# Substitutions in an antibody Fv against a Caulobacter DUF6894 protein

The target, a DUF6894 domain-containing protein from Caulobacter: MTTFHFDIDSDGAATTEQVDAADAPAAIRQALLLVSEILRDHALCDHTAISLRISVRSQDEQVVWQGSARGLQPVVEDNDVKDPGETRADRPGSNPL

The starting antibody Fv: VH: QVQLQESGPGLVKPSETLSLTCTVSGFSISVHHLHWVRQAPGKGLEWLGVIFSGGSTNYNTPFTSRLTISVDTSKNQFSLKLSSVTAADTAVYYCARGFISTLSHWGQGTLVTVSS VL: EIVLTQSPDFQSVTPKEKVTITCRASQSVGSYLHWYQQKPDQSPKLLIKHASQSASGIPSRFSGSGSGTDFTLTINSLEAEDAATYYCQQSDSYPYTFGQGTKLEIK

Backbone model:
């Protein structure tokens, strides 16, 4: 078992967590599980926007894996402008993530 | 060090509201969830619910009408309220840290007895 | 709701013997199955996560296996301090559920 550090920025909240794993592939699997849990949490809470960045660092400070997930619900202020030349605002609101 | 500590009254009268606090330290609530689990004397573990980092909750089905889990991030405290209690709600109540799909750290538990 | 059924409910065992505890899920939980140890008058302690990964600080005599619906916790050489109740728990879907528990006692 060796110590890895997960540097996590979830919706602007940054933290570092220590995670023990047998090797880097095992630590990366745990990082993938963490990403999955955060995405599941957003889906269960009807949070359609997400900004997630994770880095896995070994104990010698080498980044051995990085991942990110990004979904943004567009905020469009020009939808009350009836100007034919502009990008028209949204749409009945289906944002994929 | 990750620490969780339950506190609250050990005796609650039937029909009243059971109210507990979990004080946490040593971890970031931005990537962790807080779960409540109980154990009736001599019985198994029963999951009650979770509060996510954003404040949303998911409750076990029998408790959806009676259970409230909340958080005060400024105090690193989570709360459990269970209304309209009966003797069947007598149990040891645990708070537990959720991390990477597991209940990785548990408080010591607090016994709540529902009795007249 | 996913029901987890453990077997056996109770087992009296001799030190140094191999112990096997099973957990069966009512539907597939993939690898989202975890094992906890609870000694008398103590809080549960995470032993095995994600079916087969040891939690930090857990003795190597504890191992887990399985996926989908059938899972096993193995204690390869039982120690006296392993007398406890063992629970499986799934995190594949809410609500989280626990098995009914398996109590191990020392002969």
């Amino acid at each position: 078992m060796t110590t890895f550090h997960f540097d996590i920025d979830s919706d602007g909240a940054a933290t570092t967590e220590q995670v023990d794993a047998a090797d880097a592939p095992a630590a990366i699997r745990q990082a993938l599980l963490l990403v999955s849990e955060i995405l599941r949490d957003h889906a269960l809470c009807d949070h359609t926007a997400i900004s997630l960045r994770i880095s896995v660092r070994s104990q010698d400070e080498q980044v051995v894996w990085q991942g990110s997930a990004r979904g943004l619900q567009p905020v469009v202020e020009d939808n009350d402008v009836k100007d034919p030349g502009e990008t028209r605002a949204d749409r009945p609101g289906s944002n994929p993530l | 060090q990750v620490q969780l500590q339950e506190s609250g009254p050990g005796l609650v009268k039937p029909s009243e509201t059971l109210s507990l606090t979990c004080t946490v330290s040593g971890f970031s609530i931005s990537v962790h969830h807080l779960h409540w689990v109980r154990q009736a004397p001599g019985k198994g573990l029963e999951w009650l619910g979770v509060i996510f980092s954003g404040g949303s909750t998911n409750y076990n089905t029998p408790f959806t009408s009676r259970l409230t889990i909340s958080v005060d991030t400024s105090k690193n405290q989570f709360s459990l309220k269970l209304s309209s209690v009966t003797a069947a709600d007598t149990a040891v109540y645990y708070c537990a840290r959720g991390f990477i799909s597991t209940l990785s750290h548990w408080g010591q538990g607090t016994l709540v007895t529902v009795s007249s | 709701e996913i029901v987890l059924t453990q077997s056996p409910d109770f087992q009296s065992v001799t030190p140094k013997e191999k112990v096997t505890i099973t957990c069966r899920a009512s539907q597939s939980v993939g690898s989202y199955l975890h094992w906890y140890q609870q000694k008398p008058d103590q809080s549960p302690k995470l032993l095995i996560k994600h079916a087969s990964q040891s939690a930090s600080g857990i003795p190597s005599r504890f191992s887990g296996s399985g996926s989908g619906t059938d899972f096993t916790l193995t204690i390869n050489s039982l120690e006296a301090e392993d007398a406890a109740t063992y629970y499986c728990q799934q995190s594949d879907s809410y609500p989280y559920t626990f098995g009914q528990g398996t109590k191990l006692e020392i002969k």

The site centres on a helical face with hydrophobic L33 and L34 beside charged E37, R40 and D41. Neighbouring strand residues include E17, V19 and D20. Target residues carry no prefix, while H: and L: mark the antibody's heavy and light chains, each numbered sequentially.

All structures and outcomes here come from prediction rather than measurement. Each design is built on, and compared with, the best so far, called the baseline.

## Design 1: H:G54M + H:N58D

The H:G54M + H:N58D variant has higher predicted affinity than the starting Fv and becomes the baseline. Neither CDR-H2 position previously made steady contact. Methionine now lies against D41, H42, C45 and H47, while H:D58 remains unengaged. The added packing is the likelier cause, although this pair alone cannot establish that.

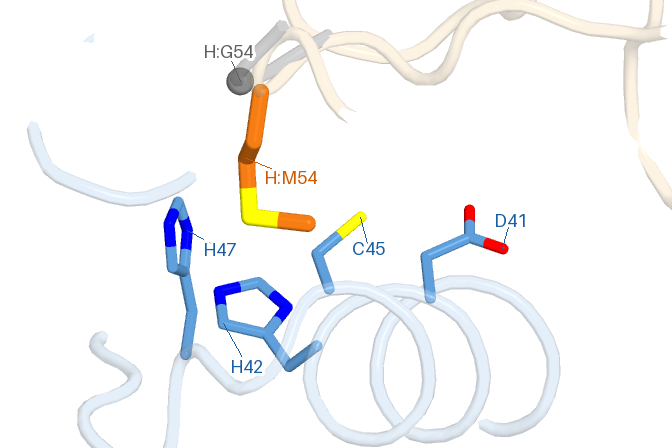
H:G54M beside D41, H42, C45 and H47, with the old side chain gray, the new one orange and target residues blue. Dashes in these pictures mark polar contacts in a single prediction; the text counts only contacts that most of the models share.

## Design 2: H:H33D

The H:H33D mutant is expected to bind less avidly than the baseline and is dropped. The CDR-H1 histidine rests against E37 and hydrogen-bonds to D41. Aspartate gives up both contacts and brings a negative charge close to D41, probably repelling it.

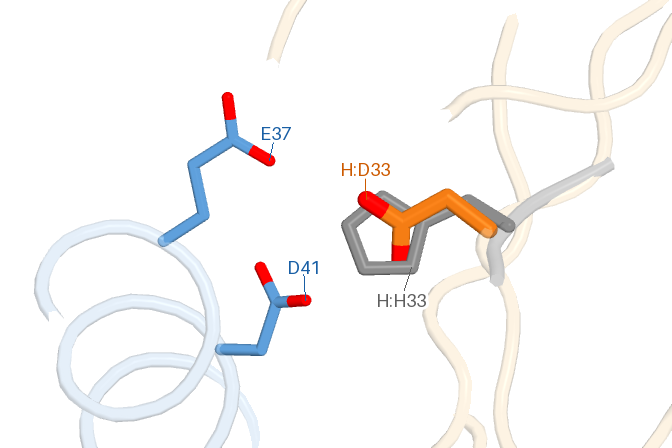
H:H33D with target E37 and D41.

## Design 3: L:K49E + L:Y94T

The model says L:K49E + L:Y94T weakens the interface, so the baseline stands. The framework lysine hydrogen-bonds to Q30, which glutamate only grazes. In CDR-L3, the shorter threonine loses tyrosine's packing against R40. Either loss could be responsible.

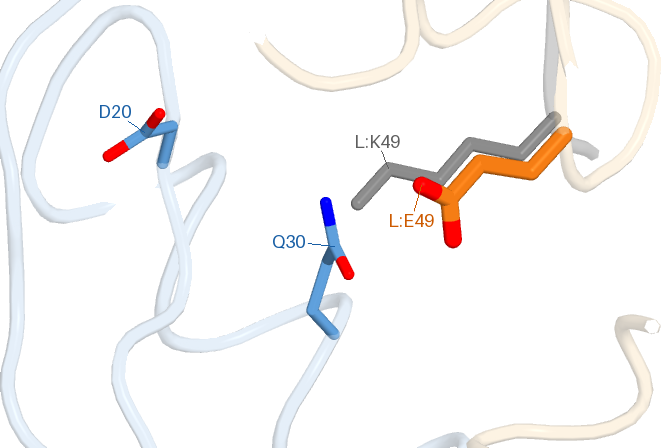
L:K49E with target D20 and Q30.

## Design 4: H:F99W + H:I100L

Predicted affinity is about the same with H:F99W + H:I100L, and the pair is not adopted. In CDR-H3, tryptophan keeps contact with E17 and L34 but loses V19, while leucine trades L33, L34 and a backbone bond to E37 for V19 and Q30. The pose shifts, and H:R97 loses its salt bridge to E17. This patch appears to accommodate other hydrophobic shapes.

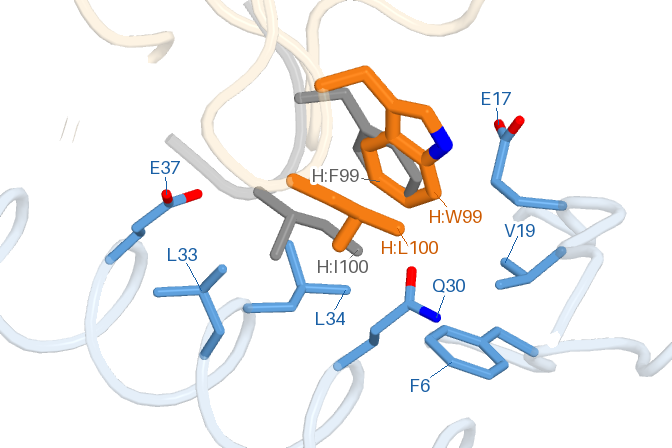
H:F99W + H:I100L among target E17, V19, Q30, L33 and L34.

## Design 5: H:S101H

The H:S101H mutant is predicted to bind far more avidly and becomes the baseline. The CDR-H3 serine offers only a backbone hydrogen bond to E37. Histidine keeps it, packs against L33 and E37, and hydrogen-bonds to S36, R40 and the backbone of L33. A polar ring plausibly suits this boundary between hydrophobic and charged surface.

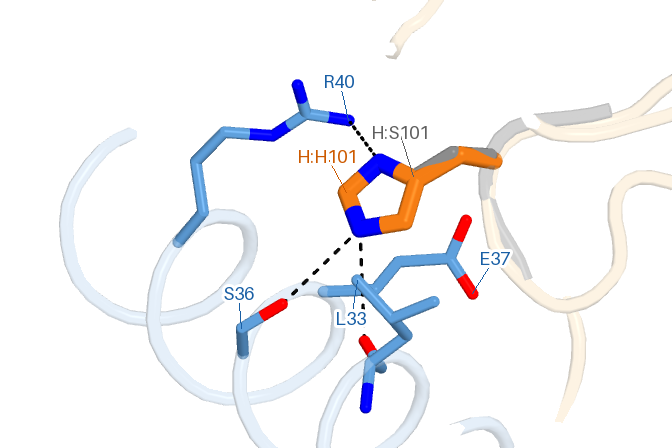
H:S101H with target L33, S36, E37 and R40.

## Design 6: H:I100K

In the model, H:I100K greatly weakens the interface and is discarded. Isoleucine nestles against Q30, L33 and L34. The lysine variant cannot be placed reliably, so its contacts are unknown, but burying a charge beside two leucines is likely to be costly.

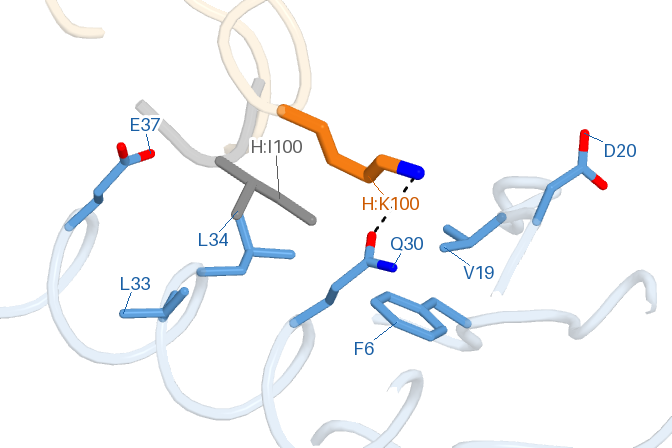
H:I100K with target Q30, L33, L34 and E37.

## Design 7: L:K49A + L:S56E

Computed affinity is much lower for L:K49A + L:S56E, and neither substitution is kept. Alanine removes the hydrogen bond to Q30. In CDR-L2, glutamate loses serine's bond to D20 and only brushes Q18 and D20, perhaps because the acids repel. Heavy-chain contacts also rearrange, with H:I100 losing its backbone bond to E37, so no single cause stands out.

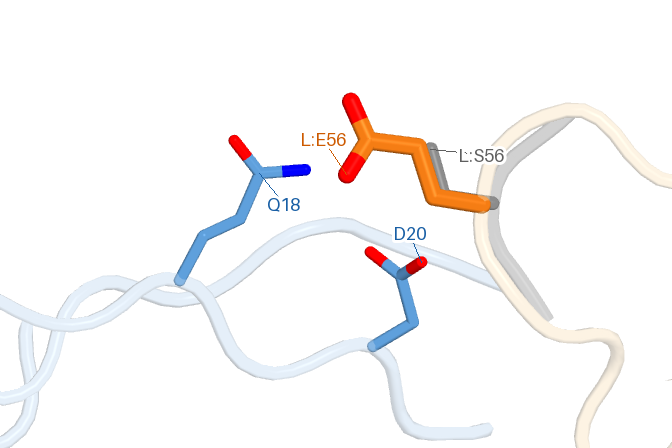
L:S56E near target Q18 and D20, with the old binder laid onto the new pose.

## Design 8: H:F99N

The H:F99N mutant is expected to bind far less avidly, leaving the baseline unchanged. Phenylalanine spans strand residues E17 and V19 and helix residue L34. The asparagine variant yields no trustworthy pose; presumably a small amide cannot replace that broad nonpolar surface.

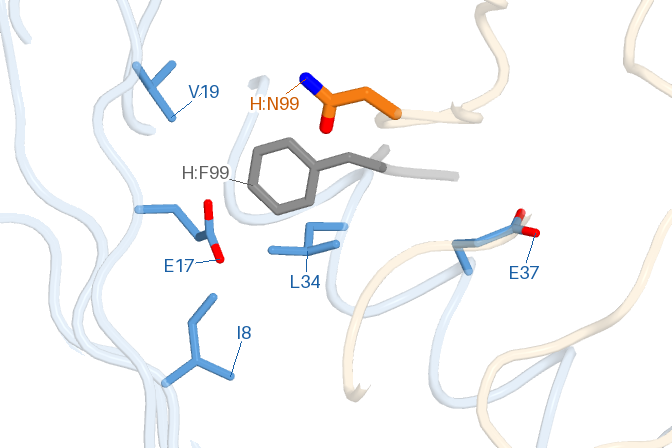
H:F99N with target I8, E17, V19, L34 and E37.

## Design 9: L:Y32F

Modelling indicates that L:Y32F weakens the interface, and tyrosine stays. Both rings touch L33 from CDR-L1, so their own contacts do not explain the result. The effect may be indirect, since H:H101 loses its contacts with L33 and S36.

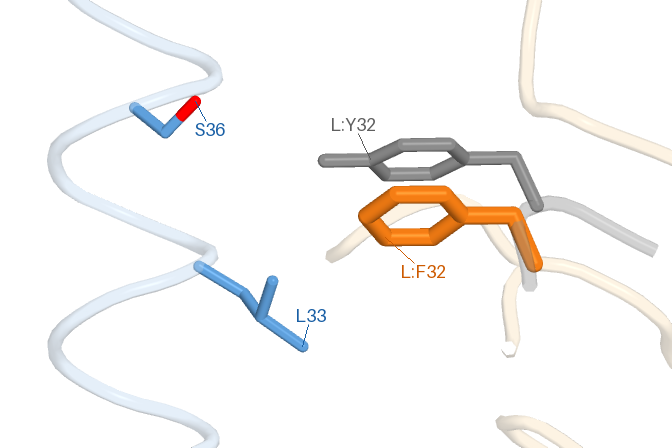
L:Y32F with target L33 and S36.

## Design 10: H:H32Y + H:F52Q

The H:H32Y + H:F52Q variant has much lower predicted affinity and is set aside. Tyrosine adds a hydrogen bond to the existing packing against E17, but glutamine retains only D41 of phenylalanine's partners, losing C45. H:H101 again disengages from L33 and S36. These losses may outweigh the new bond, though the two substitutions cannot be judged separately.

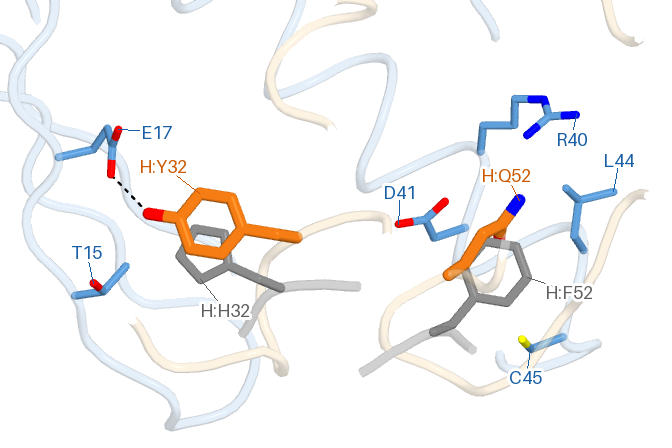
H:H32Y + H:F52Q with target E17, D41 and C45.

## Design 11: L:A55L

The model says L:A55L strengthens the interface, making this the baseline. Alanine has no steady contact, and leucine merely skims M1 and D20, so direct packing explains little. The gain may come from a resettled interface: H:M54 and H:S56 gain hydrogen bonds to D41, although H:S56 leaves C45 and H:H101 leaves L33.

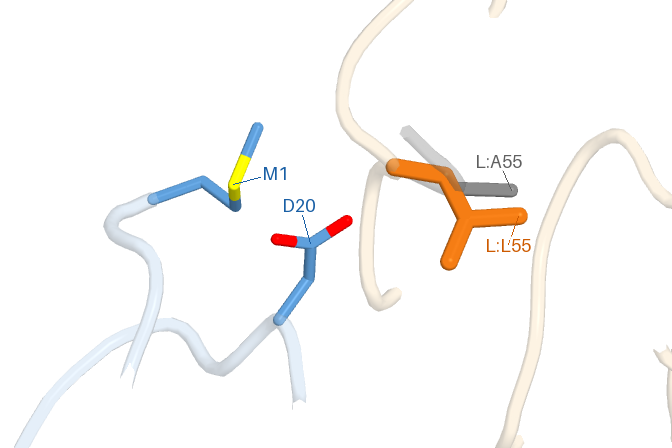
L:A55L near target M1 and D20, with the old binder laid onto the new pose.

## Design 12: H:S56T

Predicted affinity falls with H:S56T, so serine is retained. Serine bonds to D41 through both backbone and side chain and packs against D41 and L44. Threonine makes only glancing contact with L44 and C45. Although it keeps a hydroxyl, its extra methyl group may disturb the bonding geometry.

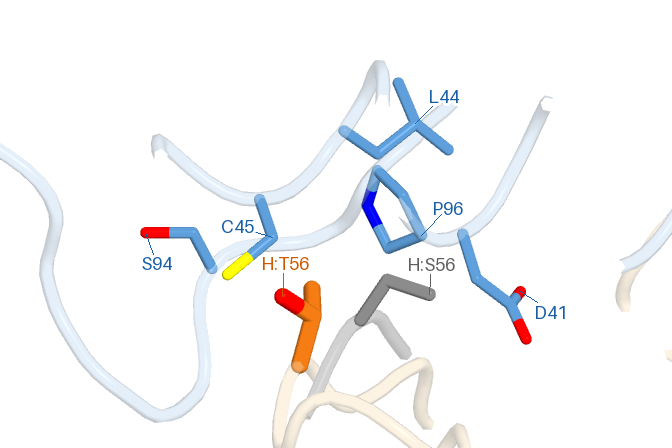
H:S56T with target D41, L44 and C45.

## Design 13: H:M54G

The H:M54G revertant is expected to bind far less avidly and is not kept. Methionine's packing against D41, H42, C45 and H47 and its backbone bond to D41 give way to marginal contact with C45. Nearby contacts also reshuffle. This isolates one substitution from design 1 and supports a substantial role for methionine.

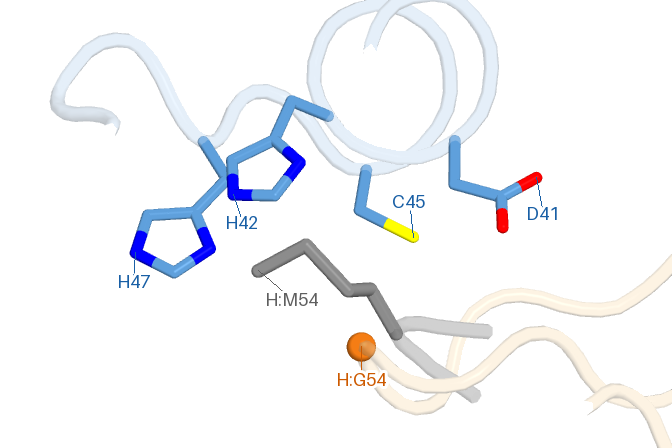
H:M54G with target D41, H42, C45 and H47.

## Design 14: H:M54G + H:I100L

H:M54G + H:I100L greatly weakens the modelled interface, and the baseline holds. Leucine preserves isoleucine's contacts and adds V19, while glycine again forfeits methionine's packing. Since the reversion alone causes a large decline, leucine need not be harmful, but it provides no rescue.

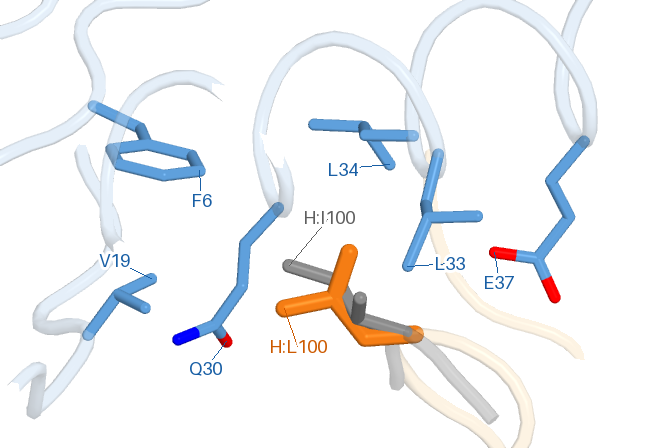
H:I100L with target V19, Q30, L33, L34 and E37.

## Design 15: H:S53Y + L:S54P

Computed affinity drops sharply with H:S53Y + L:S54P, and both serines stay. Tyrosine loses the backbone hydrogen bond to D41, and proline loosens the contact with M1. Either added bulk in CDR-H2 or a constrained backbone in CDR-L2 could account for the decline.

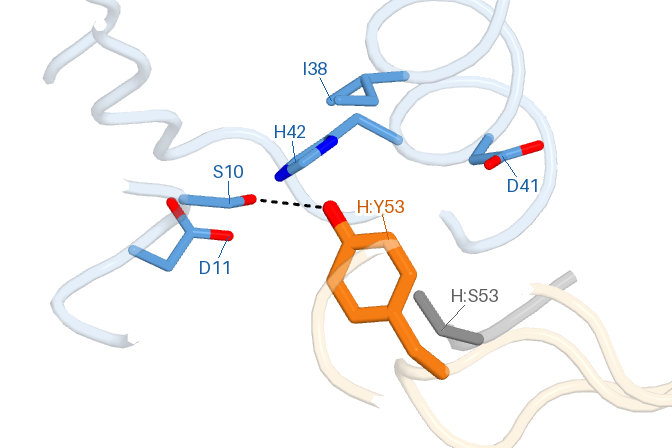
H:S53Y with target I38, D41 and H42.

## Design 16: H:F52K + L:Q53K

The H:F52K + L:Q53K mutant is predicted to bind far less avidly and is rejected. In the baseline, phenylalanine lies against E37 and D41, and glutamine hydrogen-bonds to Q30. The variant's pose is too uncertain to interpret, but nearby acids evidently do not guarantee a benefit from adding lysines.

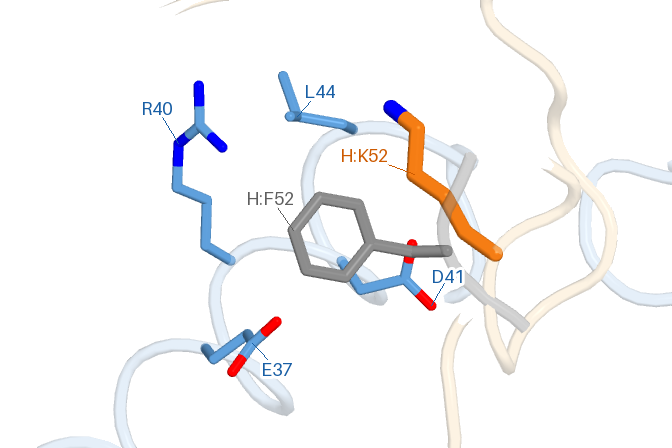
H:F52K with target E37, R40, D41 and L44.

## Design 17: H:S56D

According to the model, H:S56D weakens the interface, so it is not carried forward. Aspartate touches C45 and hydrogen-bonds to H47 but abandons serine's bonds to D41, possibly through charge repulsion. Among other rearrangements, H:S53 also loses its bond to D41.

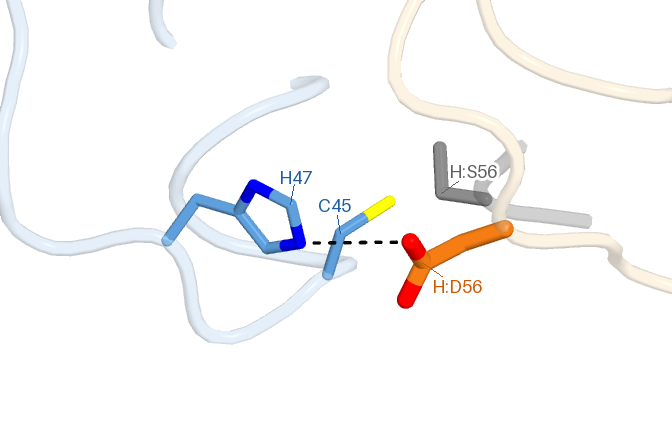
H:S56D near target C45 and H47, with the old binder laid onto the new pose.

## The resulting Fv

Design 11 is the best overall, with a confidently predicted interface that ranks far above the starting one. It carries H:G54M + H:N58D + H:S101H + L:A55L.

Its sequence: VH: QVQLQESGPGLVKPSETLSLTCTVSGFSISVHHLHWVRQAPGKGLEWLGVIFSMGSTDYNTPFTSRLTISVDTSKNQFSLKLSSVTAADTAVYYCARGFIHTLSHWGQGTLVTVSS VL: EIVLTQSPDFQSVTPKEKVTITCRASQSVGSYLHWYQQKPDQSPKLLIKHASQSLSGIPSRFSGSGSGTDFTLTINSLEAEDAATYYCQQSDSYPYTFGQGTKLEIK

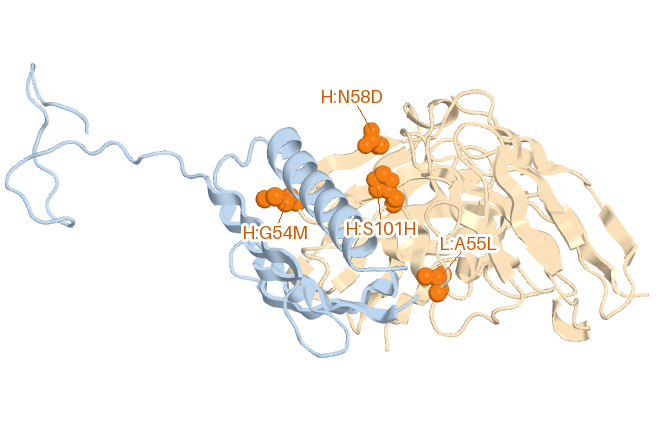
The final complex, with the target pale blue, the binder pale orange and side chains that differ from the start as orange spheres.

## What this target wants

The predictions favor large hydrophobic side chains at H:F99 and H:I100, covering V19, L33 and L34. Next to them, H:H101 is strongly preferred over serine, although only its backbone bond to E37 persists in the final complex, leaving the reason uncertain.

Around D41, they favor the long, flexible H:M54 for packing, the small H:S56 for hydrogen bonding, and histidine over aspartate at H:H33. The aromatic H:F52 and small H:S53 appear worth keeping, though they are changed only in pairs. H:D58 ultimately forms a salt bridge with R40, but its contribution is never isolated.

On the light chain, the predictions favor tyrosine at L:Y32 and leucine at L:L55, both perhaps acting indirectly. Paired substitutions also suggest preserving the hydrogen bonds from L:K49, L:Q53 and L:S56 to the Q30 and D20 region.

The changes to avoid, by these predictions, are acids facing D41, charged or small polar residues on the hydrophobic patch, and removal of the methionine packing. Even one added methyl or one missing hydroxyl can weaken the modelled interface.